Designing a nanobody against a Pasteurella atlantica DUF6572 protein

The binder covers a helical surface on the DUF6572 domain-containing protein of Pasteurella atlantica, where leucines and phenylalanines form a hydrophobic patch among amide and acidic side chains.

Target sequence: MNKNNIVIDFIATNAKTKRTILVILYDLEFDGKNEYLIFLQDKLNSYLHIIETKEIQKYYENTKNNRGYEIRIVFKYMPNEECIKFLDLVKDFLKNEDIEFSYEVFS

Starting nanobody: QVQLVESGGGLVQTGGSLRLSCAASGRTSSIFVIGWFRQAPGKEREFVSSIIWASGDTFYANSVKGRFTISRDNAKNTVYLQMNSLKAEDTAVYYCAALTKISTDESDESLFAYWGQGTQVTVSS

Folding the sequences together gives this model.
Amino acid sequence: MNKNNIVIDFIATNAKTKRTILVILYDLEFDGKNEYLIFLQDKLNSYLHIIETKEIQKYYENTKNNRGYEIRIVFKYMPNEECIKFLDLVKDFLKNEDIEFSYEVFS
Amino acid sequence: QVQLVESGGGLVQTGGSLRLSCAASGRTSSIFVIGWFRQAPGKEREFVSSIIWASGDTFYANSVKGRFTISRDNAKNTVYLQMNSLKAEDTAVYYCAALTKISTDESDESLFAYWGQGTQVTVSS
Repeated sequence: MNKNNIVIDFIATNAKTKRTILVILYDLEFDGKNEYLIFLQDKLNSYLHIIETKEIQKYYENTKNNRGYEIRIVFKYMPNEECIKFLDLVKDFLKNEDIEFSYEVFS
Repeated sequence: QVQLVESGGGLVQTGGSLRLSCAASGRTSSIFVIGWFRQAPGKEREFVSSIIWASGDTFYANSVKGRFTISRDNAKNTVYLQMNSLKAEDTAVYYCAALTKISTDESDESLFAYWGQGTQVTVSS
């Protein structure tokens, strides 16, 4: 996604479920500061915005026939406890929006 | 796209109790946090209490801890503020508000996009 300062780090389709996967890439170490929370918060809200408004369909035509959305965070380093607590709240909230949510550490 | 309606305000004696209600309608699936704020005459609006909709985690301003309890009725899309041991200092217009974005701050009023019209609480001796 390259319109209006909205950047999707990676987009794919789950071949089994037909859900569109929006990926956030996070490659910085956790150093005890809150900058990661603001970054993740802003990225998550921007992905929600393009899903809710259907803006994503203008630029990714394959999403017109999808069966929903997933948001996935791929971390380079293991997130700290504070981040994990935040991600649990995000997962519960996104479930209410019928959006699957997960994270993984890619080392 | 979220509407909020407060009720339950009124006149009560010092030491008394009152229960405020906040009924949410519209796109309630978008609610991340419901909060209560209050504004006394001549003062800035201040945070009172909030609840994370999905998890039920609750937050309180120090001035109301132990006296006020926030809760949610899952069946009615309604949030309650039970106010006990009321003091003259609790006299204010109480507002219900909804935060509809993912946020790490459950008490910053600038993040709440939808507001009710307010209900008056008056505590008299």

All structures and shifts in binding described here are computed, and none has been checked by experiment. Numbering is sequential along each chain rather than following an antibody scheme.

At the start, the binder's CDR1 loop meets target Glu52, Phe93 and Glu97, CDR2 covers target Leu89 and Asp92, and CDR3 reaches into the hydrophobic patch. Each variant is made from, and compared with, the best design so far, called the parent sequence.

1. Q: Binder Ile102 nestles among target Leu44, Leu48, Phe86, Val90 and Phe93, while binder Ser103 grazes target Gln41. Do I102T and S103T weaken predicted binding?
A: Yes, greatly, and both are dropped. No reliable binding arrangement emerges. Threonine is probably too small and polar for this patch, though neither change is tested alone.

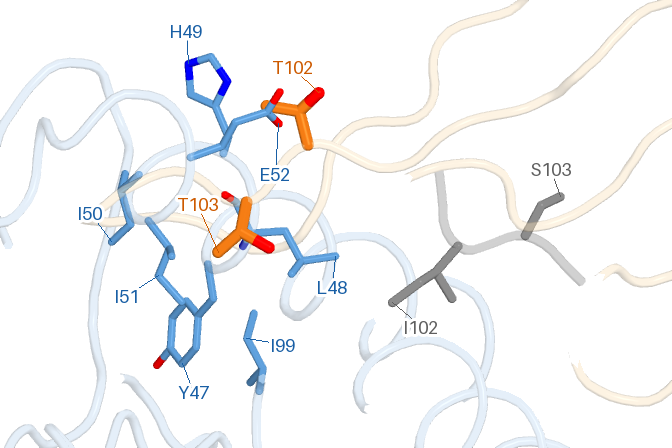
I102T and S103T overlaid on the parent's pose near target Leu48 and Glu52, with old side chains gray, new ones orange and target residues blue. Only one of the repeated predictions is pictured each time, with dashes for its possible hydrogen bonds; the text follows the consensus of the predictions, so the two can differ.

2. Q: Binder Ile52 rests against target Leu89; binder Thr104 contacts target Leu37 and Phe86 and hydrogen-bonds to Gln41. What happens to affinity with I52L and T104S?
A: Predicted affinity falls sharply, so the parent sequence stays. The new contacts are uncertain, but both changes remove beta branching, which may loosen the fit.

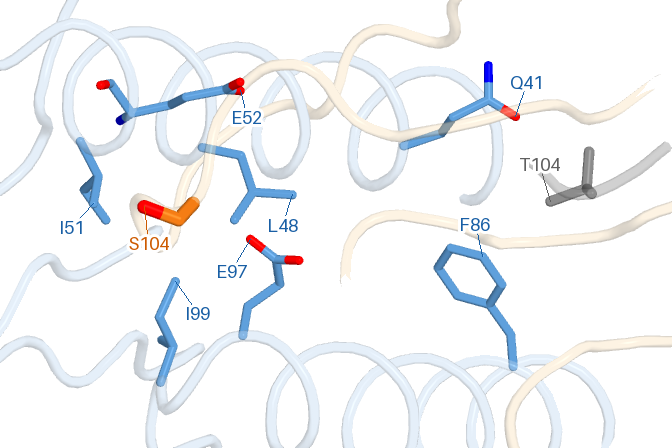
T104S overlaid on the parent's pose, with target Gln41 and Phe86.

3. Q: Binder Ile31 only brushes target Phe93. How does predicted affinity respond to I31G?
A: It falls steeply, and the change is discarded. The binder cannot be placed reliably. So light a contact hardly explains this; glycine may make CDR1 too flexible.

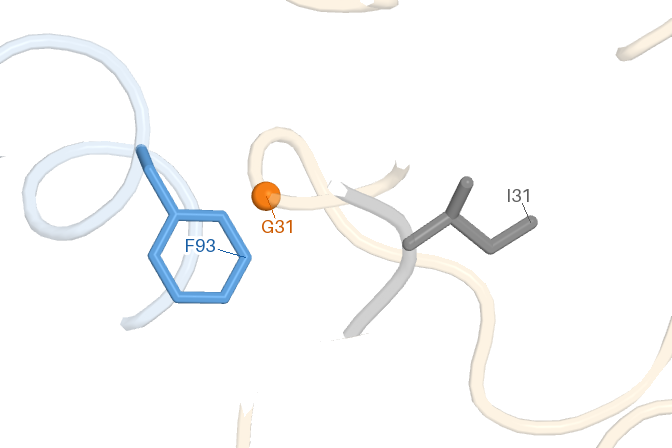
I31G overlaid on the parent's pose, with target Phe93.

4. Q: Binder Ser30 makes a backbone hydrogen bond to target Glu97, and binder Thr104 meets target Leu37, Gln41 and Phe86. Do S30T and T104S weaken modelled binding?
A: Yes, severely, and neither is kept. The complex is poorly defined. A second loss involving T104S suggests, without proving, that threonine's methyl group matters at 104.

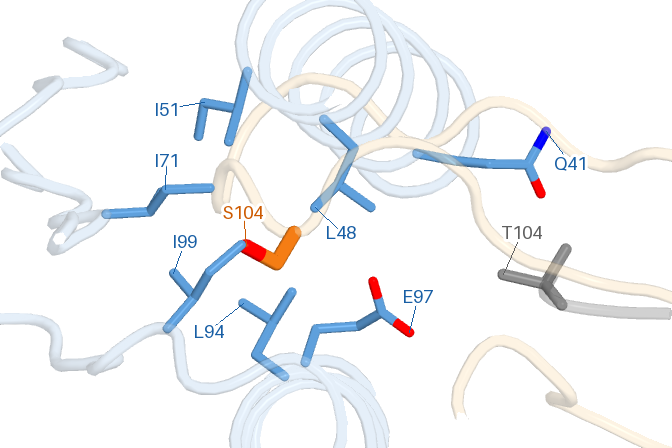
T104S overlaid on the parent's pose, with target Gln41 and Glu97.

5. Q: Binder Ser30 bonds to target Glu97, while binder Ile31 and Ser55 skim target Phe93 and Leu89 respectively. What do S30F, I31T and S55T do to affinity?
A: Predicted affinity falls, and the parent sequence stands. Phe30 adds contacts with target Leu48, Glu52, Glu97 and Ile99, Thr31 stays peripheral, and Thr55 meets target Asp92. However, binder Arg27 loses its salt bridge to target Glu97, and binder Ser29 and Thr104 each lose a hydrogen bond, which may outweigh the added packing.

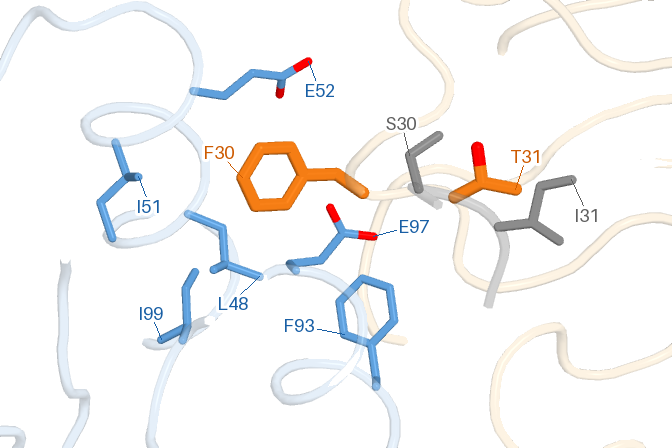
S30F and I31T, with target Leu48, Glu52, Phe93 and Glu97.

6. Q: Binder Ser55 lightly touches target Leu89. How does S55A alter predicted affinity?
A: It rises greatly, and this variant becomes the parent sequence. Ala55 merely grazes target Leu89 and Asp92, so contacts do not explain the gain. Removing the hydroxyl may spare the cost of partly burying a polar group.

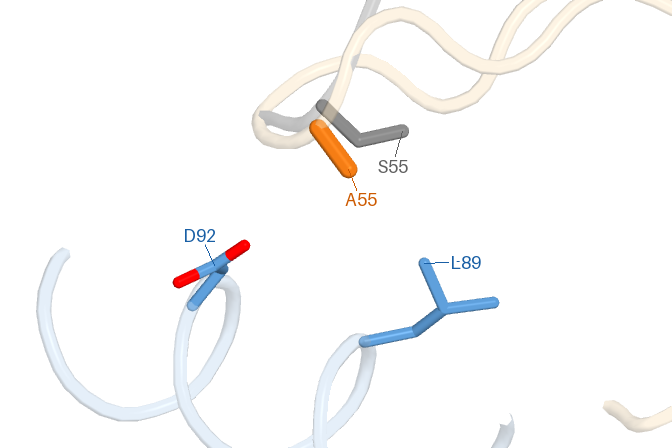
S55A, with target Leu89 and Asp92.

7. Q: Binder Arg27 pairs with target Glu97, binder Ala55 borders target Leu89 and Asp92, and binder Thr104 meets target Leu37, Gln41 and Phe86. Do R27N, A55Q and T104D weaken predicted binding?
A: Yes, greatly, and all are dropped. No dependable structure results. Losing a salt bridge and putting charge beside hydrophobic residues are both plausible causes.

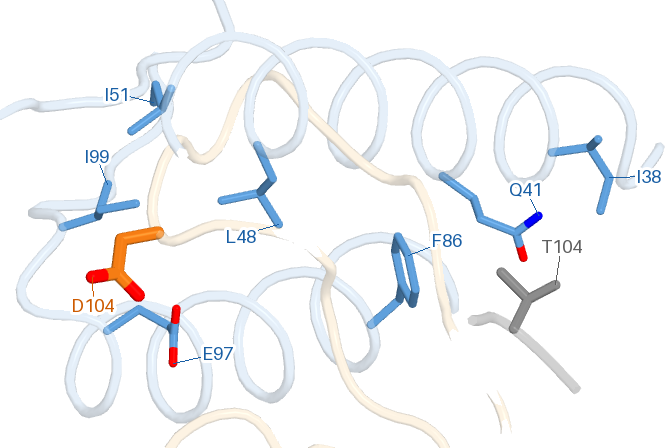
T104D overlaid on the parent's pose, with target Ile38, Gln41 and Phe86.

8. Q: Binder Phe32 contacts target Leu89 and Phe93, binder Ile52 shares that leucine, and binder Lys101 grazes target Asn45. What happens to affinity with F32K, I52W and K101E?
A: Computed affinity plunges, and the parent sequence stays. The binder's placement is unclear. Lysine probably suits this hydrophobic surface poorly, though any of the changes could contribute.

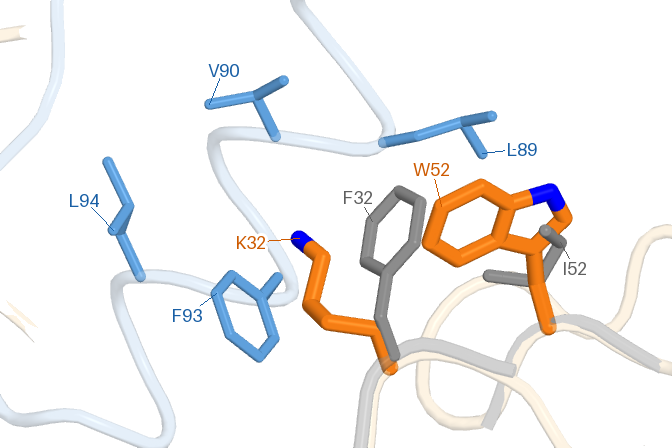
I52W and F32K overlaid on the parent's pose, with target Leu89 and Phe93.

9. Q: Binder Phe32 lies against target Leu89 and Phe93. How does predicted affinity respond to F32L alone?
A: It falls sharply, so phenylalanine stays. No convincing complex forms in the model. Hydrophobicity alone seems insufficient here; the ring's size and flat shape probably matter.

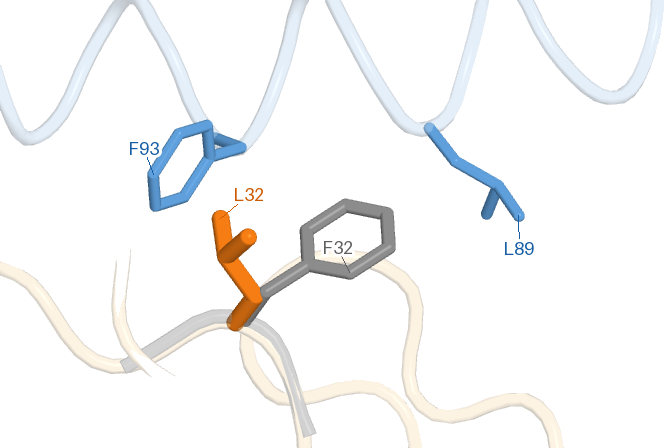
F32L overlaid on the parent's pose, with target Leu89 and Phe93.

10. Q: Binder Ser30 bonds through its backbone to target Glu97, and binder Asp57 brushes target Leu89. Do S30M and D57N weaken predicted binding?
A: No, they strengthen it, and both enter the parent sequence. Met30 and Asn57 keep the same contacts, leaving the gain unexplained. Shedding a negative charge near an acidic surface may help.

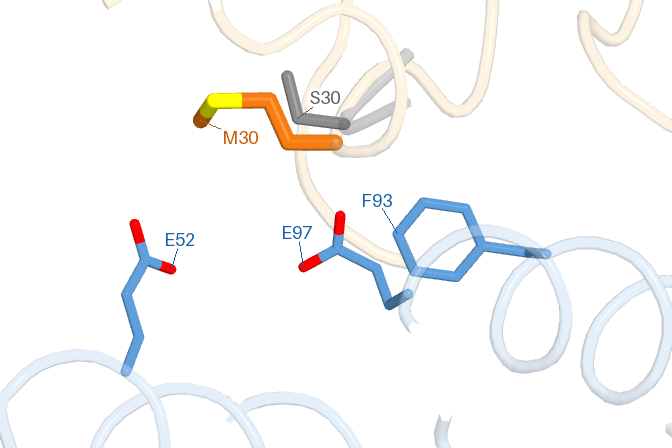
S30M, with target Glu52, Phe93 and Glu97.

11. Q: Binder Ile31 skims target Phe93, and binder Ala54 sits against target Asp92. What do I31M and A54N do to affinity?
A: Predicted affinity falls, and neither is kept. Met31 retains the light contact, while Asn54 hydrogen-bonds to target Asn96 and the backbone of Asp92. These bonds may not repay the cost of displacing water, or methionine may unsettle CDR1.

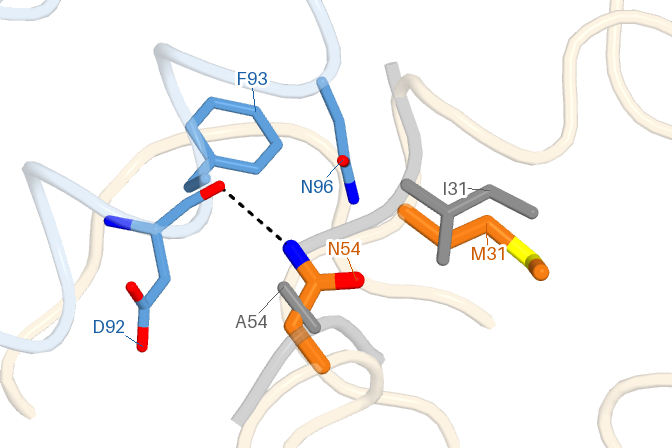
A54N and I31M, with target Asp92, Phe93 and Asn96.

12. Q: Binder Ser29 contacts target Asn96 and hydrogen-bonds to Glu97; binder Ile31 grazes target Phe93. How do S29D and I31D alter predicted affinity?
A: It drops steeply, and the parent sequence stands. The contacts cannot be assigned, but target Glu97 would likely repel the added carboxylates.

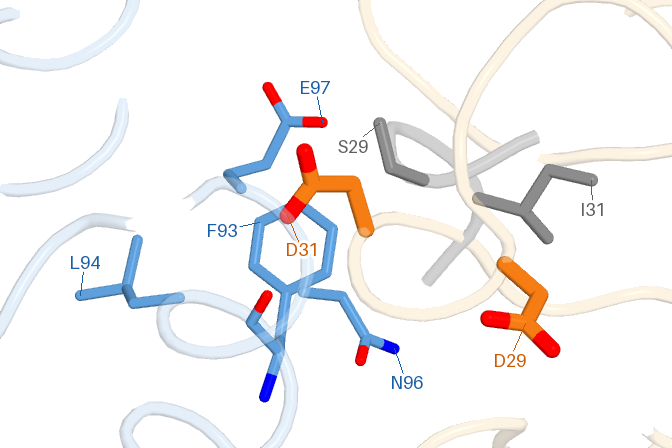
S29D and I31D overlaid on the parent's pose, with target Phe93, Asn96 and Glu97.

13. Q: Binder Ile52 leans on target Leu89. Does I52W weaken modelled binding?
A: Yes, and it is discarded. Trp52 meets the same leucine and gains no other partner, so its double ring may be too bulky to fit well.

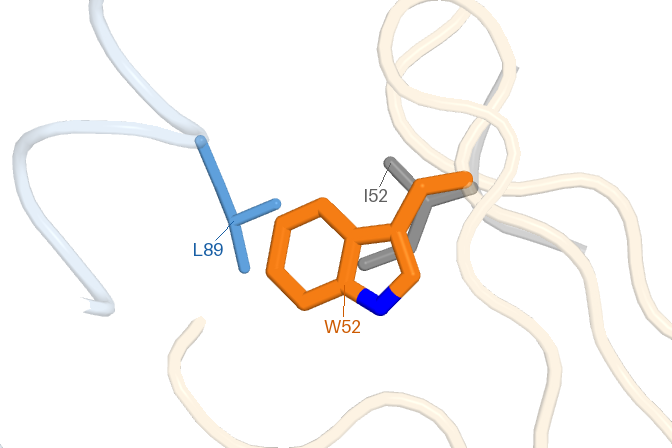
I52W, with target Leu89.

14. Q: Binder Ile52 contacts target Leu89, while binder Ile34 and Glu106 have no lasting target partners. What happens to affinity with I34M, I52F and E106Q?
A: Predicted affinity rises, and all three join the parent sequence. Phe52 still covers target Leu89, and the other two remain without steady contacts. A single ring may fit better than isoleucine or tryptophan, but altered internal packing or reduced negative charge could also be responsible.

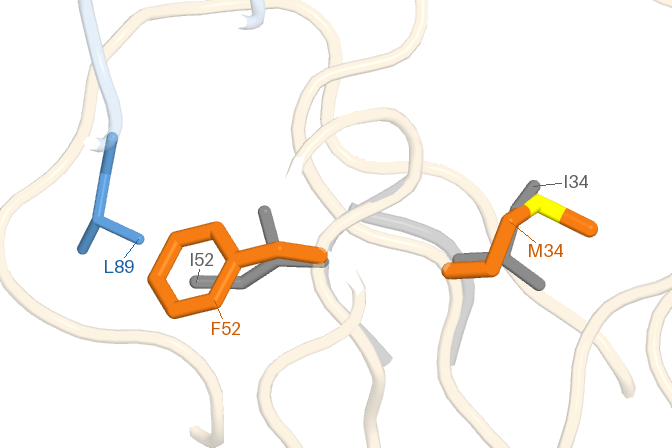
I52F and I34M, with target Leu89.

15. Q: Binder Ile31 brushes target Phe93, binder Ala54 meets target Asp92, and binder Ile102 fills the hydrophobic patch. How does predicted affinity respond to I31N, A54V and I102V?
A: It falls greatly, and all are dropped. Asn31 still brushes target Phe93, and Val54 adds target Asn96. Val102 gains target Gln41 but loses Leu48 and Phe86, suggesting it is too short to span the patch, although its effect is not isolated.

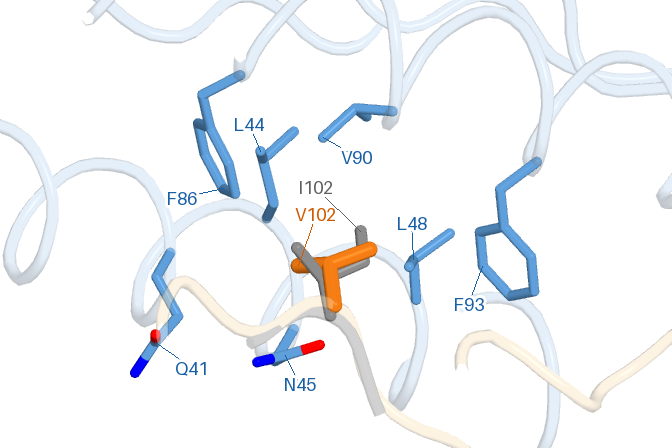
I102V, with target Gln41, Leu44, Leu48, Phe86 and Phe93.

16. Q: Binder Met30 bonds to target Glu97, binder Ala54 contacts target Asp92, and binder Ala55 grazes target Leu89 and Asp92. Do M30S, A54R and A55G weaken predicted binding?
A: Yes, severely, so the parent sequence stays. Ser30 keeps the backbone bond, Arg54 shifts to target Asn96 without forming a salt bridge, and Gly55 skims only target Leu89. Binder Ser29 and Thr104 lose some packing, perhaps because a reshaped CDR2 shifts the interface.

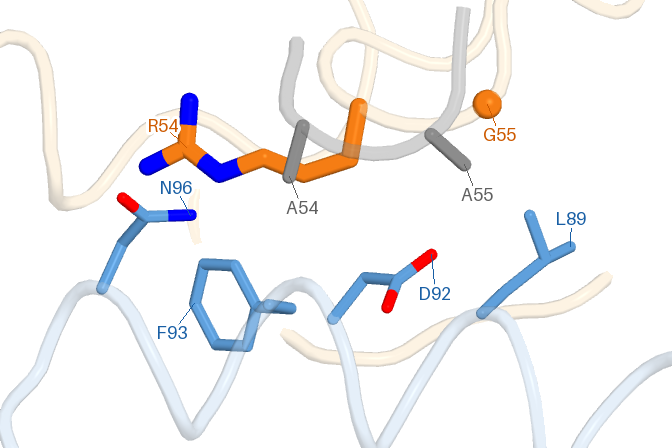
A54R and A55G, with target Leu89, Asp92 and Asn96.

17. Q: Binder Phe32 rests on target Phe93, binder Ile102 occupies the hydrophobic patch, and binder Thr104 meets target Leu37, Gln41 and Phe86. What do F32Q, I102D and T104D do to affinity?
A: Computed affinity plunges, and none is kept. The binder finds no clear position, probably because polar and charged groups now face hydrophobic surface.

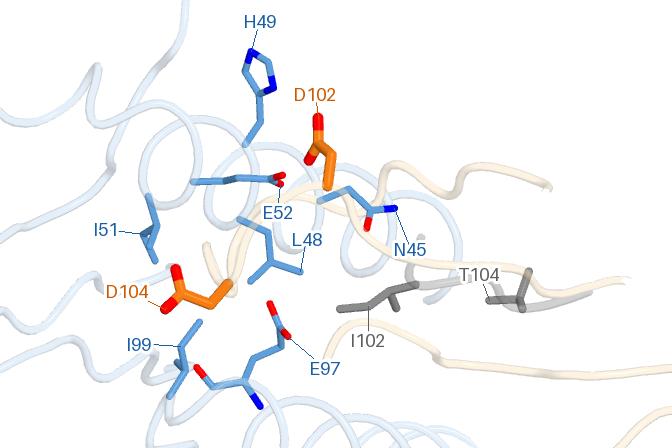
I102D and T104D overlaid on the parent's pose, with target Asn45, Leu48 and Glu52.

18. Q: Binder Ala54 touches target Asp92, binder Asn57 skims target Leu89, and binder Ile102 spans the hydrophobic patch. How do A54Y, N57W and I102S alter predicted affinity?
A: It falls sharply, and the parent sequence stands. The geometry is uncertain. Serine likely leaves the patch unfilled, and the large rings may crowd CDR2.

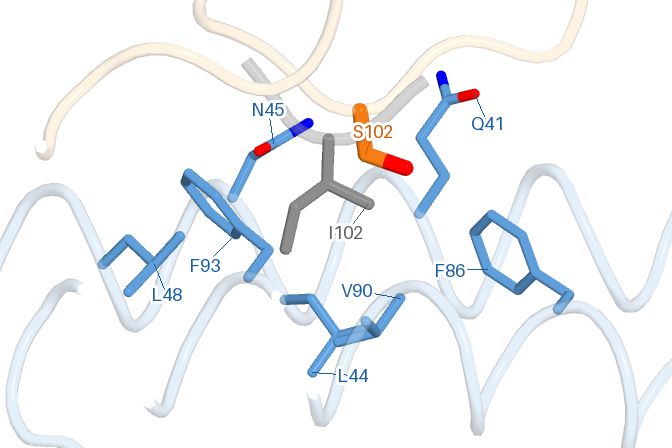
I102S overlaid on the parent's pose, with target Leu44, Leu48 and Phe86.

19. Q: Binder Ser29 meets target Asn96 and Glu97; binder Ile102 sits in the patch, its backbone hydrogen-bonded to target Asn45. Do S29A and I102P weaken predicted binding?
A: Yes, greatly, and both are dropped. No trustworthy arrangement appears. Alanine lacks serine's hydrogen-bonding hydroxyl, and proline may distort the CDR3 backbone.

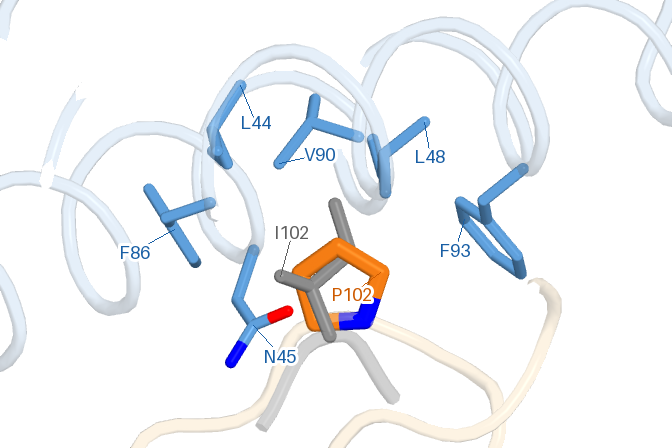
I102P overlaid on the parent's pose, with target Leu44, Asn45 and Phe93.

The best design is variant 14, carrying S30M, I34M, I52F, S55A, D57N and E106Q. It is predicted to bind far better than the start, with a confidently modelled interface.

Final sequence: QVQLVESGGGLVQTGGSLRLSCAASGRTSMIFVMGWFRQAPGKEREFVSSIFWAAGNTFYANSVKGRFTISRDNAKNTVYLQMNSLKAEDTAVYYCAALTKISTDQSDESLFAYWGQGTQVTVSS

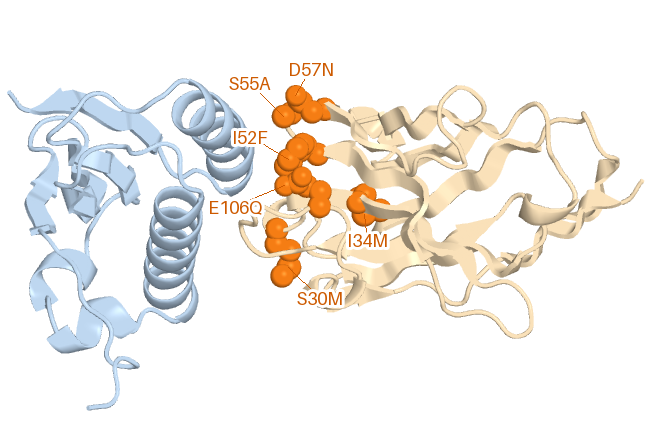
The final complex, with the target pale blue, the binder pale orange and side chains that differ from the start as orange spheres.

The predictions favor a binder that covers the target's hydrophobic patch with closely fitted side chains. Binder Ile102 fills its center and bonds through the backbone to target Asn45. Binder Thr104 combines packing with hydrogen bonds to target Gln41, and binder Phe32 sets a ring against target Phe93. At the acidic rim, binder Arg27 forms salt bridges with target Glu52 and Glu97, while binder Ser29 and the backbone of Met30 hydrogen-bond to the latter.

In the binder's CDR2, the predictions favor alanine at 54 and 55 and accommodate phenylalanine at 52, but disfavor tryptophan there. They also favor keeping binder Ile31 despite its light contact. They argue against shrinking the side chains at binder positions 32, 102 and 104, adding acidic groups to the interface, or gaining new contacts at the expense of established ones, though much of this evidence comes from combined changes.